Fitting an antibody to a bacterial DUF1905 domain-containing protein

The site on this bacterial DUF1905 domain-containing protein posed a mixed chemical problem: acidic, basic and hydrophobic side chains lay close together on strands and loops. An antibody Fv had to cover the greasy patches without leaving buried polar groups unpaired. All structures and outcomes here came from structure prediction, with no laboratory measurement behind them.

Target sequence: MTNAPRRFTGTLTESGSRAFVELPFDPDDAWGPKDRHYVAGHVGGRRFRGVLDRTALGFVLPLGPAWRRDNGIVPGATIDVELVPEGPLVESLDADIATALDAAPKAGSLFRSIAPFYRKNFVRWITSAKRPETRSARIAEMVNLLATGKIER

Starting Fv: VH: QVQLVQSGGEVKKPGASVKVSCKASGYTFTDLAISWVRQAPGQGLEWMGWIREKFNRTKYAQKVQGRVSMTIDTHTSTANMELRSLRSDDTAVYYCAKPSDNGDHYFLGGGMDVWGQGTTVTVSS VL: DVVMTQSPLSLPVTLGQPASISCRSSQSLLGGFFPDLLSWFQQRPGQSPRRLIYKASNRDSGVPDRFSGSGSGTDFTLKISRVEAEDVGVYYCMQAAHGPATFGGGTKVEIK

A model of the two together, with the target as the first chain:
Amino acid sequence: MTNAPRRFTGTLTESGSRAFVELPFDPDDAWGPKDRHYVAGHVGGRRFRGVLDRTALGFVLPLGPAWRRDNGIVPGATIDVELVPEGPLVESLDADIATALDAAPKAGSLFRSIAPFYRKNFVRWITSAKRPETRSARIAEMVNLLATGKIER
Amino acid sequence: QVQLVQSGGEVKKPGASVKVSCKASGYTFTDLAISWVRQAPGQGLEWMGWIREKFNRTKYAQKVQGRVSMTIDTHTSTANMELRSLRSDDTAVYYCAKPSDNGDHYFLGGGMDVWGQGTTVTVSS
Amino acid sequence: DVVMTQSPLSLPVTLGQPASISCRSSQSLLGGFFPDLLSWFQQRPGQSPRRLIYKASNRDSGVPDRFSGSGSGTDFTLKISRVEAEDVGVYYCMQAAHGPATFGGGTKVEIK
């Protein structure tokens, strides 16, 4: 398992008011298991950020109506897709933060699964500490919040 | 109109293997996706796994992981499910099921619109 | 795995009277791109299952309009407005929102 980009060609499928591209791979296998896979990359050559959706039958990349309209993409189109997990990734964090998350399986799992906005908020809060004691206390507090299912202070 | 015709019933001893086939008739030139479901005597329905030809992907129920293999032969439009190291609690009717062409994507219907007639597998000493 | 709990397990019904079958999911089937991926199947005695309802409330082609599905999230209901003799059998709900797909334990409908 790596966080390497995945590239594929897909077809924009429409059902009712919903449109999506079906994934030819399992993101849990590719990038590790997560409750939610937040992704970034390119769809039809356009920059993209979004979240994958899971079903019992596979994963899809939803493409919303505003995005489709703004990018001129219609149902039935063949689309080049490149996706990567959206950071901050635990593997790219400062060592003290990454070590604390890895040492707390519940907290680490939740950190990997919440939206990038919340991950960034925790990291900014921790790195804004001027004193090492304050920084260590904030890391411990983040871990405790995440271990109890809370995604913000 | 698509039909799923399964292979005939089988009697097996513990430790043996069984292969159940499921042939799709009608217009089946496109992506073939097959779910496998079993039902022990007097019991409910138990999902075993699915196979999607388009992406050459399989997913198996944890209970049978390591003992089951699912394949599709696109030339004959036939899905096969092989269950190895049979036990008496594998005695069941085995069904294959697929989505229909009812206009919705198969994710929306759970992939189980059209069902085969079932194949009885009996595992006894 | 998501556990689907059906009630009642056995449902004796007088012909012409309504029947109601409940299905409860251990996890919400909302929150994804495809809401309420919940199907209802009928298995008549000696027959293969037949899908009646998909997406909680959408009736399959050829299914009589006396069958209706409702509910959202964790609580779902299949109703038969007026039970007929041909409705005898076991009814199963199934969720496909979370991997793996899982069935309820079944509700046996009988004519009393």

Antibody residues carry H: or L: for the heavy or light chain and are numbered sequentially along each; target residues have no prefix. Initially, heavy-chain CDR2 faced E22 and D26, while heavy-chain CDR3 and light-chain CDR1 gathered around F20. Each variant was made from, and compared with, the best so far, called the working design.

H:R52Y replaced an arginine that formed a salt bridge with E22. Predicted binding hardly changed, and the starting design stayed. In a shifted pose, tyrosine hydrogen-bonded to E22 and packed against it and L57, which probably offset the lost ion pair.

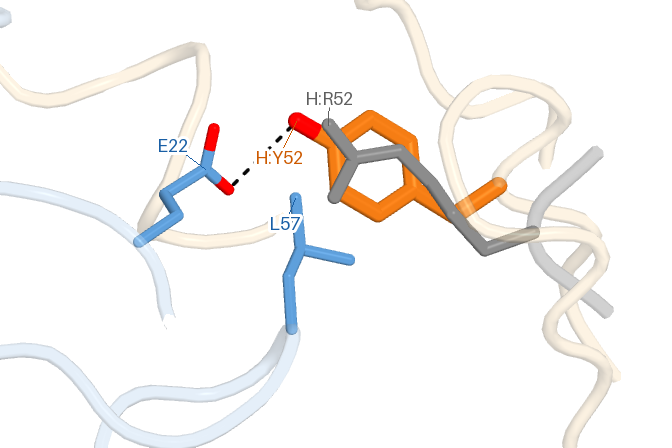
H:R52Y near E22 and L57, with the old side chain gray, the new one orange and target residues blue. In every panel, a dashed line is a polar contact in that particular model; the text follows the consensus of the predictions, so the two can differ.

H:R52H, H:F55E and L:F33I together altered the E22 salt bridge, a ring lying on E22, L23 and P24, and another against R18, F20, D53 and P62. The combination was predicted to destabilize the complex severely. No reliable pose emerged, so repulsion between the new glutamate and E22 remained only a guess.

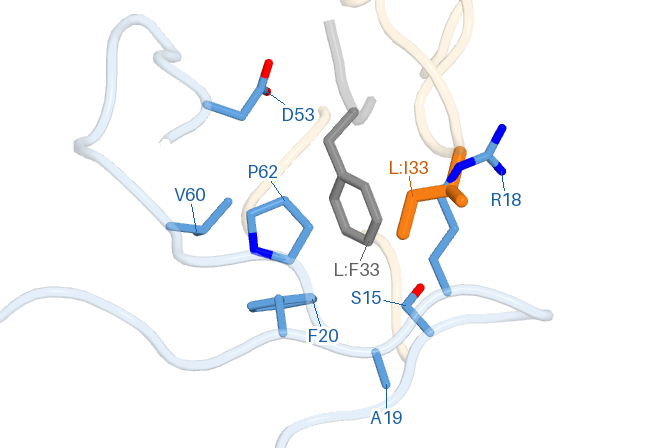
L:F33I laid onto the earlier design's pose, near R18, F20, D53 and P62.

H:R57F and H:Y106W replaced a salt-bridge partner of D26 and a hydrogen-bond partner of E22. This was expected to reduce affinity. The new rings rested on D26 and L57, respectively, but packing apparently could not make up for the missing polar bonds.

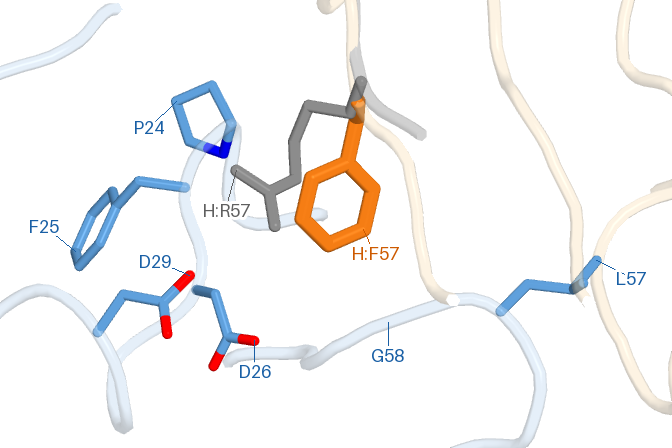
H:R57F with P24, F25 and D26.

H:K59S shortened the other side chain paired with D26, and was predicted to diminish binding. Serine made no lasting contact and the pose shifted, suggesting that lysine's reach and charge helped position the heavy chain.

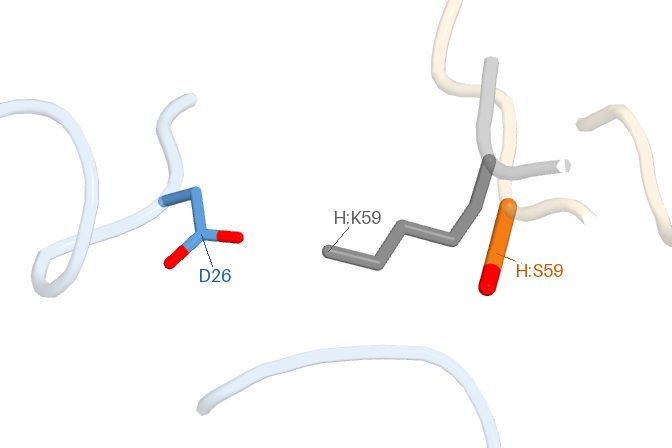
H:K59S beside D26.

L:G32I added a side chain where glycine had only grazed D53. The mutation was predicted to stabilize the complex and entered the working design. Isoleucine packed against R36 and V51 while its backbone hydrogen-bonded to D53. It probably covered unused nonpolar surface and made the loop less flexible.

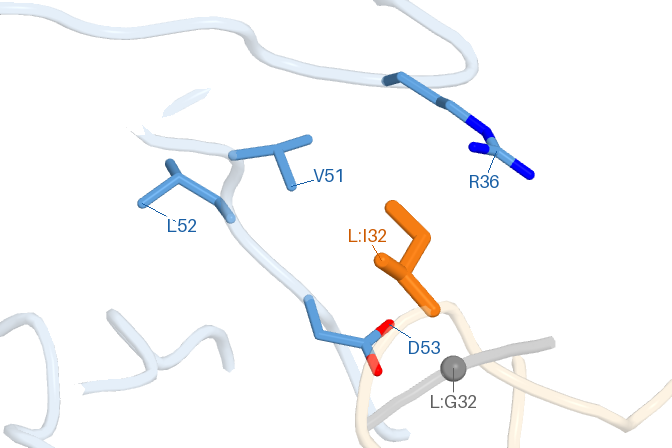
L:G32I with R36, V51 and D53.

H:R52N put a small amide in place of the arginine paired with E22. It was expected to reduce affinity. Asparagine scarcely reached E22, and H:K54 also lost its salt bridge there. Since tyrosine had been tolerated, reaching E22 seemed more important than carrying a charge.

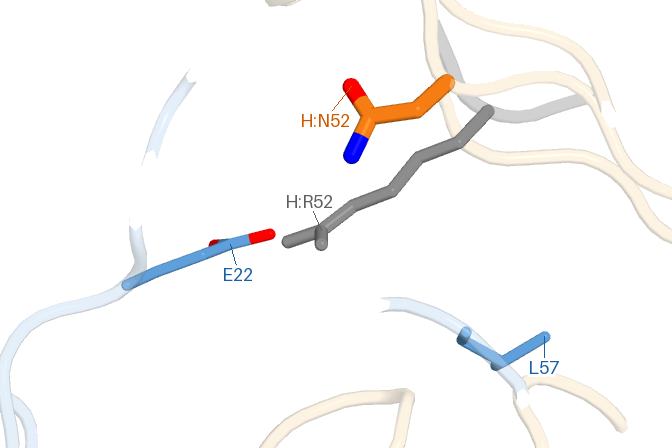
H:R52N near E22 and L57.

L:F34D exchanged a ring nestled among F20, D53, R54, T55 and V60 for a carboxylate. The exchange was predicted to destabilize the complex. Aspartate formed a salt bridge with R18, but this likely could not repay the lost packing and the backbone bonds to D53 from L:F34 and L:I32.

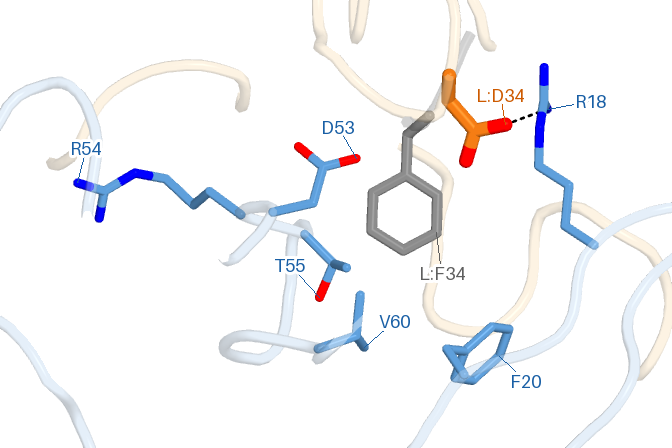
L:F34D with R18, F20, D53, T55 and V60.

The next variant combined L:F34D, removing that same ring, with L:A97H, at an alanine that brushed R54, T55 and A56. The pair was predicted to diminish binding. Histidine gained packing and a backbone hydrogen bond with R54, and aspartate again paired with R18, but these apparently did not compensate for the ring.

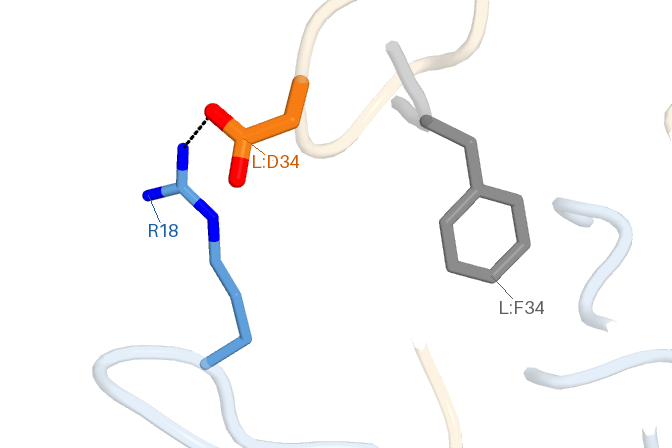
L:F34D beside R18, with the old binder laid onto the new pose.

L:F33I, L:D36N and L:H98Y changed the ring on R18, F20, D53 and P62, an aspartate without a steady partner, and a histidine skimming R54 and A56. Together they were expected to enhance affinity, and all were carried forward. Isoleucine kept the backbone bonds to R18 and D53 and most of the packing, asparagine remained unengaged, and tyrosine settled against R54. That added packing may have helped, though no mutation was tested alone.

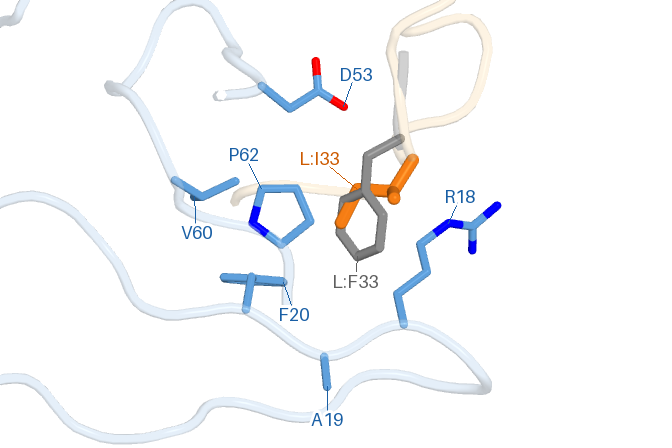
L:F33I with R18, F20, D53 and P62.

L:G99S enlarged a glycine in faint contact with T55 and A56. Expected affinity stayed about level, so the mutation was not kept. Serine packed against A56, a gain perhaps cancelled by the loss of the hydrogen bond from H:R52 to the L57 backbone.

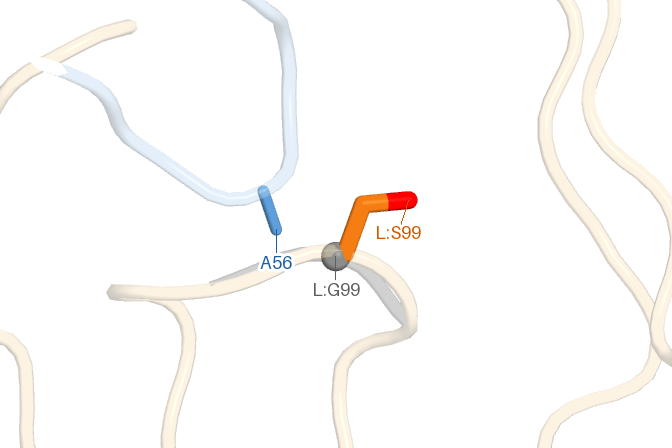
L:G99S beside A56.

H:D104G and H:D113A removed two carboxylates, the first just reaching S15 and the second lacking a consistent contact. The complex was predicted to be about as stable as before, and the working design stood. Neither replacement engaged the target, suggesting that both positions were peripheral.

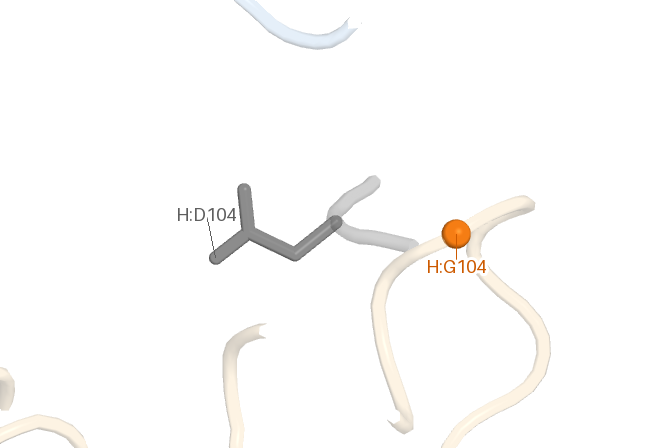
H:D104G, with the old binder laid onto the new pose and no target residue close enough to draw.

H:F55L, L:G31A and L:I32K replaced the ring on E22, L23 and P24, a glycine grazing D53, and the isoleucine against R36, V51 and D53. This set was expected to reduce affinity sharply. Leucine held only P24, alanine brushed R36, and lysine barely met D53. Lost packing in both chains was a plausible cause, perhaps compounded by positive charge near R36.

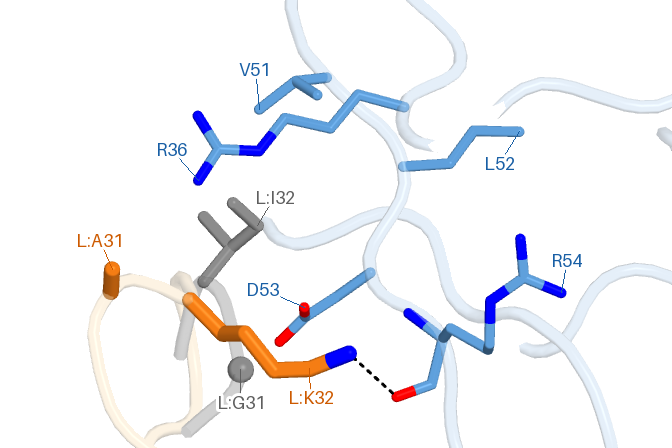
L:I32K and L:G31A with R36, V51 and D53.

H:G109E and L:A97F enlarged a glycine with no steady contact and the alanine bordering R54, T55 and A56. Predicted to boost binding, both joined the working design. Glutamate formed a salt bridge with R18, while phenylalanine lay against R54 and made a main-chain hydrogen bond with A56. Heavy-chain CDR3 also rearranged its contacts, bringing H:Y106 onto S15 and F20. Either mutation might have supplied the gain; unlike L:F34D, this route to R18 required no ring to be removed.

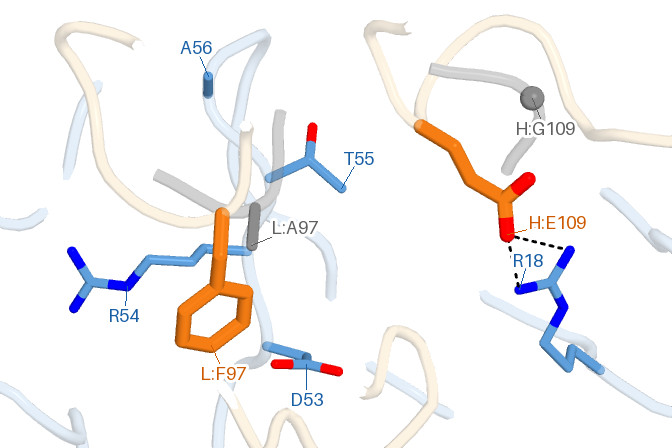
L:A97F and H:G109E with R18, R54 and A56.

L:L30R and L:A96G changed residues that hydrogen-bonded through their backbones to R36 and A56, respectively. There was little change in predicted binding, and neither was adopted. Both bonds survived, presumably because they did not depend on the original side chains.

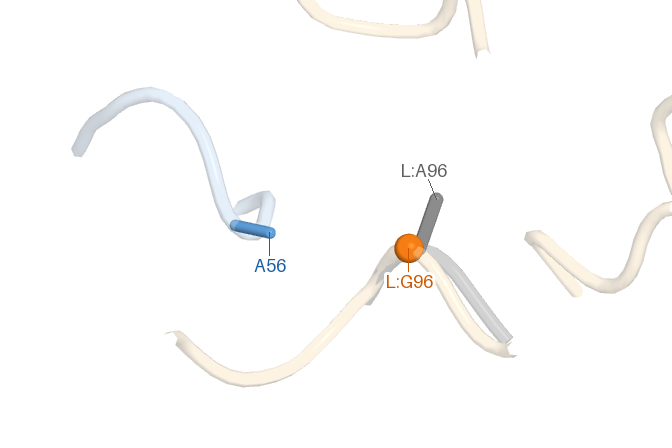
L:A96G beside A56.

L:I32R and L:A96L replaced the isoleucine covering R36, V51 and D53 and the alanine bonded to A56. They were predicted to destabilize the complex. Leucine kept the backbone bond and added packing against A56 and L57, but arginine only skimmed D53 and P62. As in the lysine variant, trading hydrophobic contact for positive charge near R36 was a likely, though unisolated, cost.

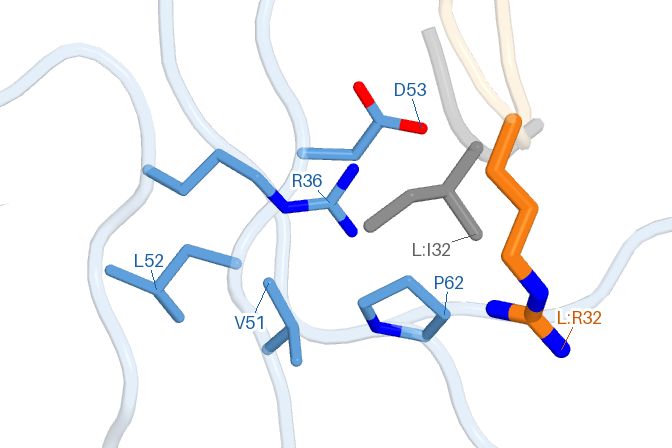
L:I32R with R36, V51, D53 and P62.

H:P99V, L:L37Y and L:A96V altered a proline grazing L57, a leucine resting on T55, and the alanine bonded to A56. The trio was predicted to diminish binding greatly. Each new residue packed against its predecessor's partner, and tyrosine hydrogen-bonded to the R54 backbone. However, L:V96 lacked the bond to A56, and heavy-chain contacts with F20 and E22 were lost. Crowding was possible, but the contacts did not clearly explain so large a drop.

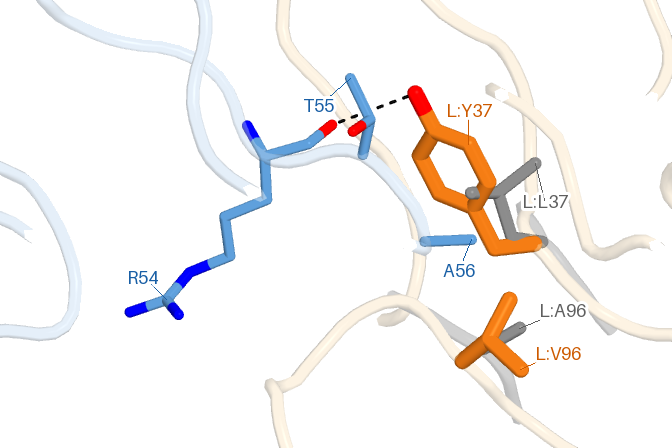
L:A96V and L:L37Y with R54, T55 and A56.

The best design overall carried H:G109E, L:G32I, L:F33I, L:D36N, L:A97F and L:H98Y, which together were expected to enhance affinity greatly over the start.

Final Fv: VH: QVQLVQSGGEVKKPGASVKVSCKASGYTFTDLAISWVRQAPGQGLEWMGWIREKFNRTKYAQKVQGRVSMTIDTHTSTANMELRSLRSDDTAVYYCAKPSDNGDHYFLEGGMDVWGQGTTVTVSS VL: DVVMTQSPLSLPVTLGQPASISCRSSQSLLGIIFPNLLSWFQQRPGQSPRRLIYKASNRDSGVPDRFSGSGSGTDFTLKISRVEAEDVGVYYCMQAFYGPATFGGGTKVEIK

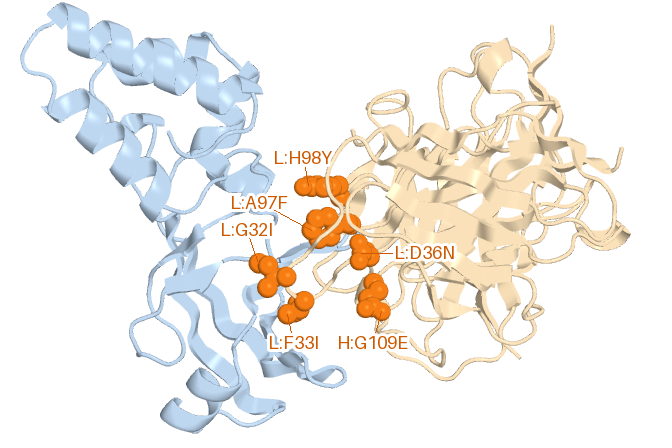
The whole final complex, with the target pale blue, the binder pale orange and side chains that differ from the start as orange spheres.

On the target's acidic side, the predictions favored long polar side chains: H:R52 (or tyrosine) and H:K54 at E22, H:K59 at D26, and H:R57 nearby, with the H:F55 ring over L23 and P24. Around F20, V51 and V60 they favored hydrophobic L:I32, L:I33 and L:F34, whose backbones also bonded to D53. The preferred combinations added an acid, H:E109, opposite R18 and aromatic L:F97 and L:Y98 against R54.

The predictions argued against shortening H:R52 or H:K59, or giving up the L:F34 ring for a salt bridge. Less certainly, because those mutations came in groups, they disfavored positive charge in place of L:I32 and several bulkier residues at once around T55, A56 and L57.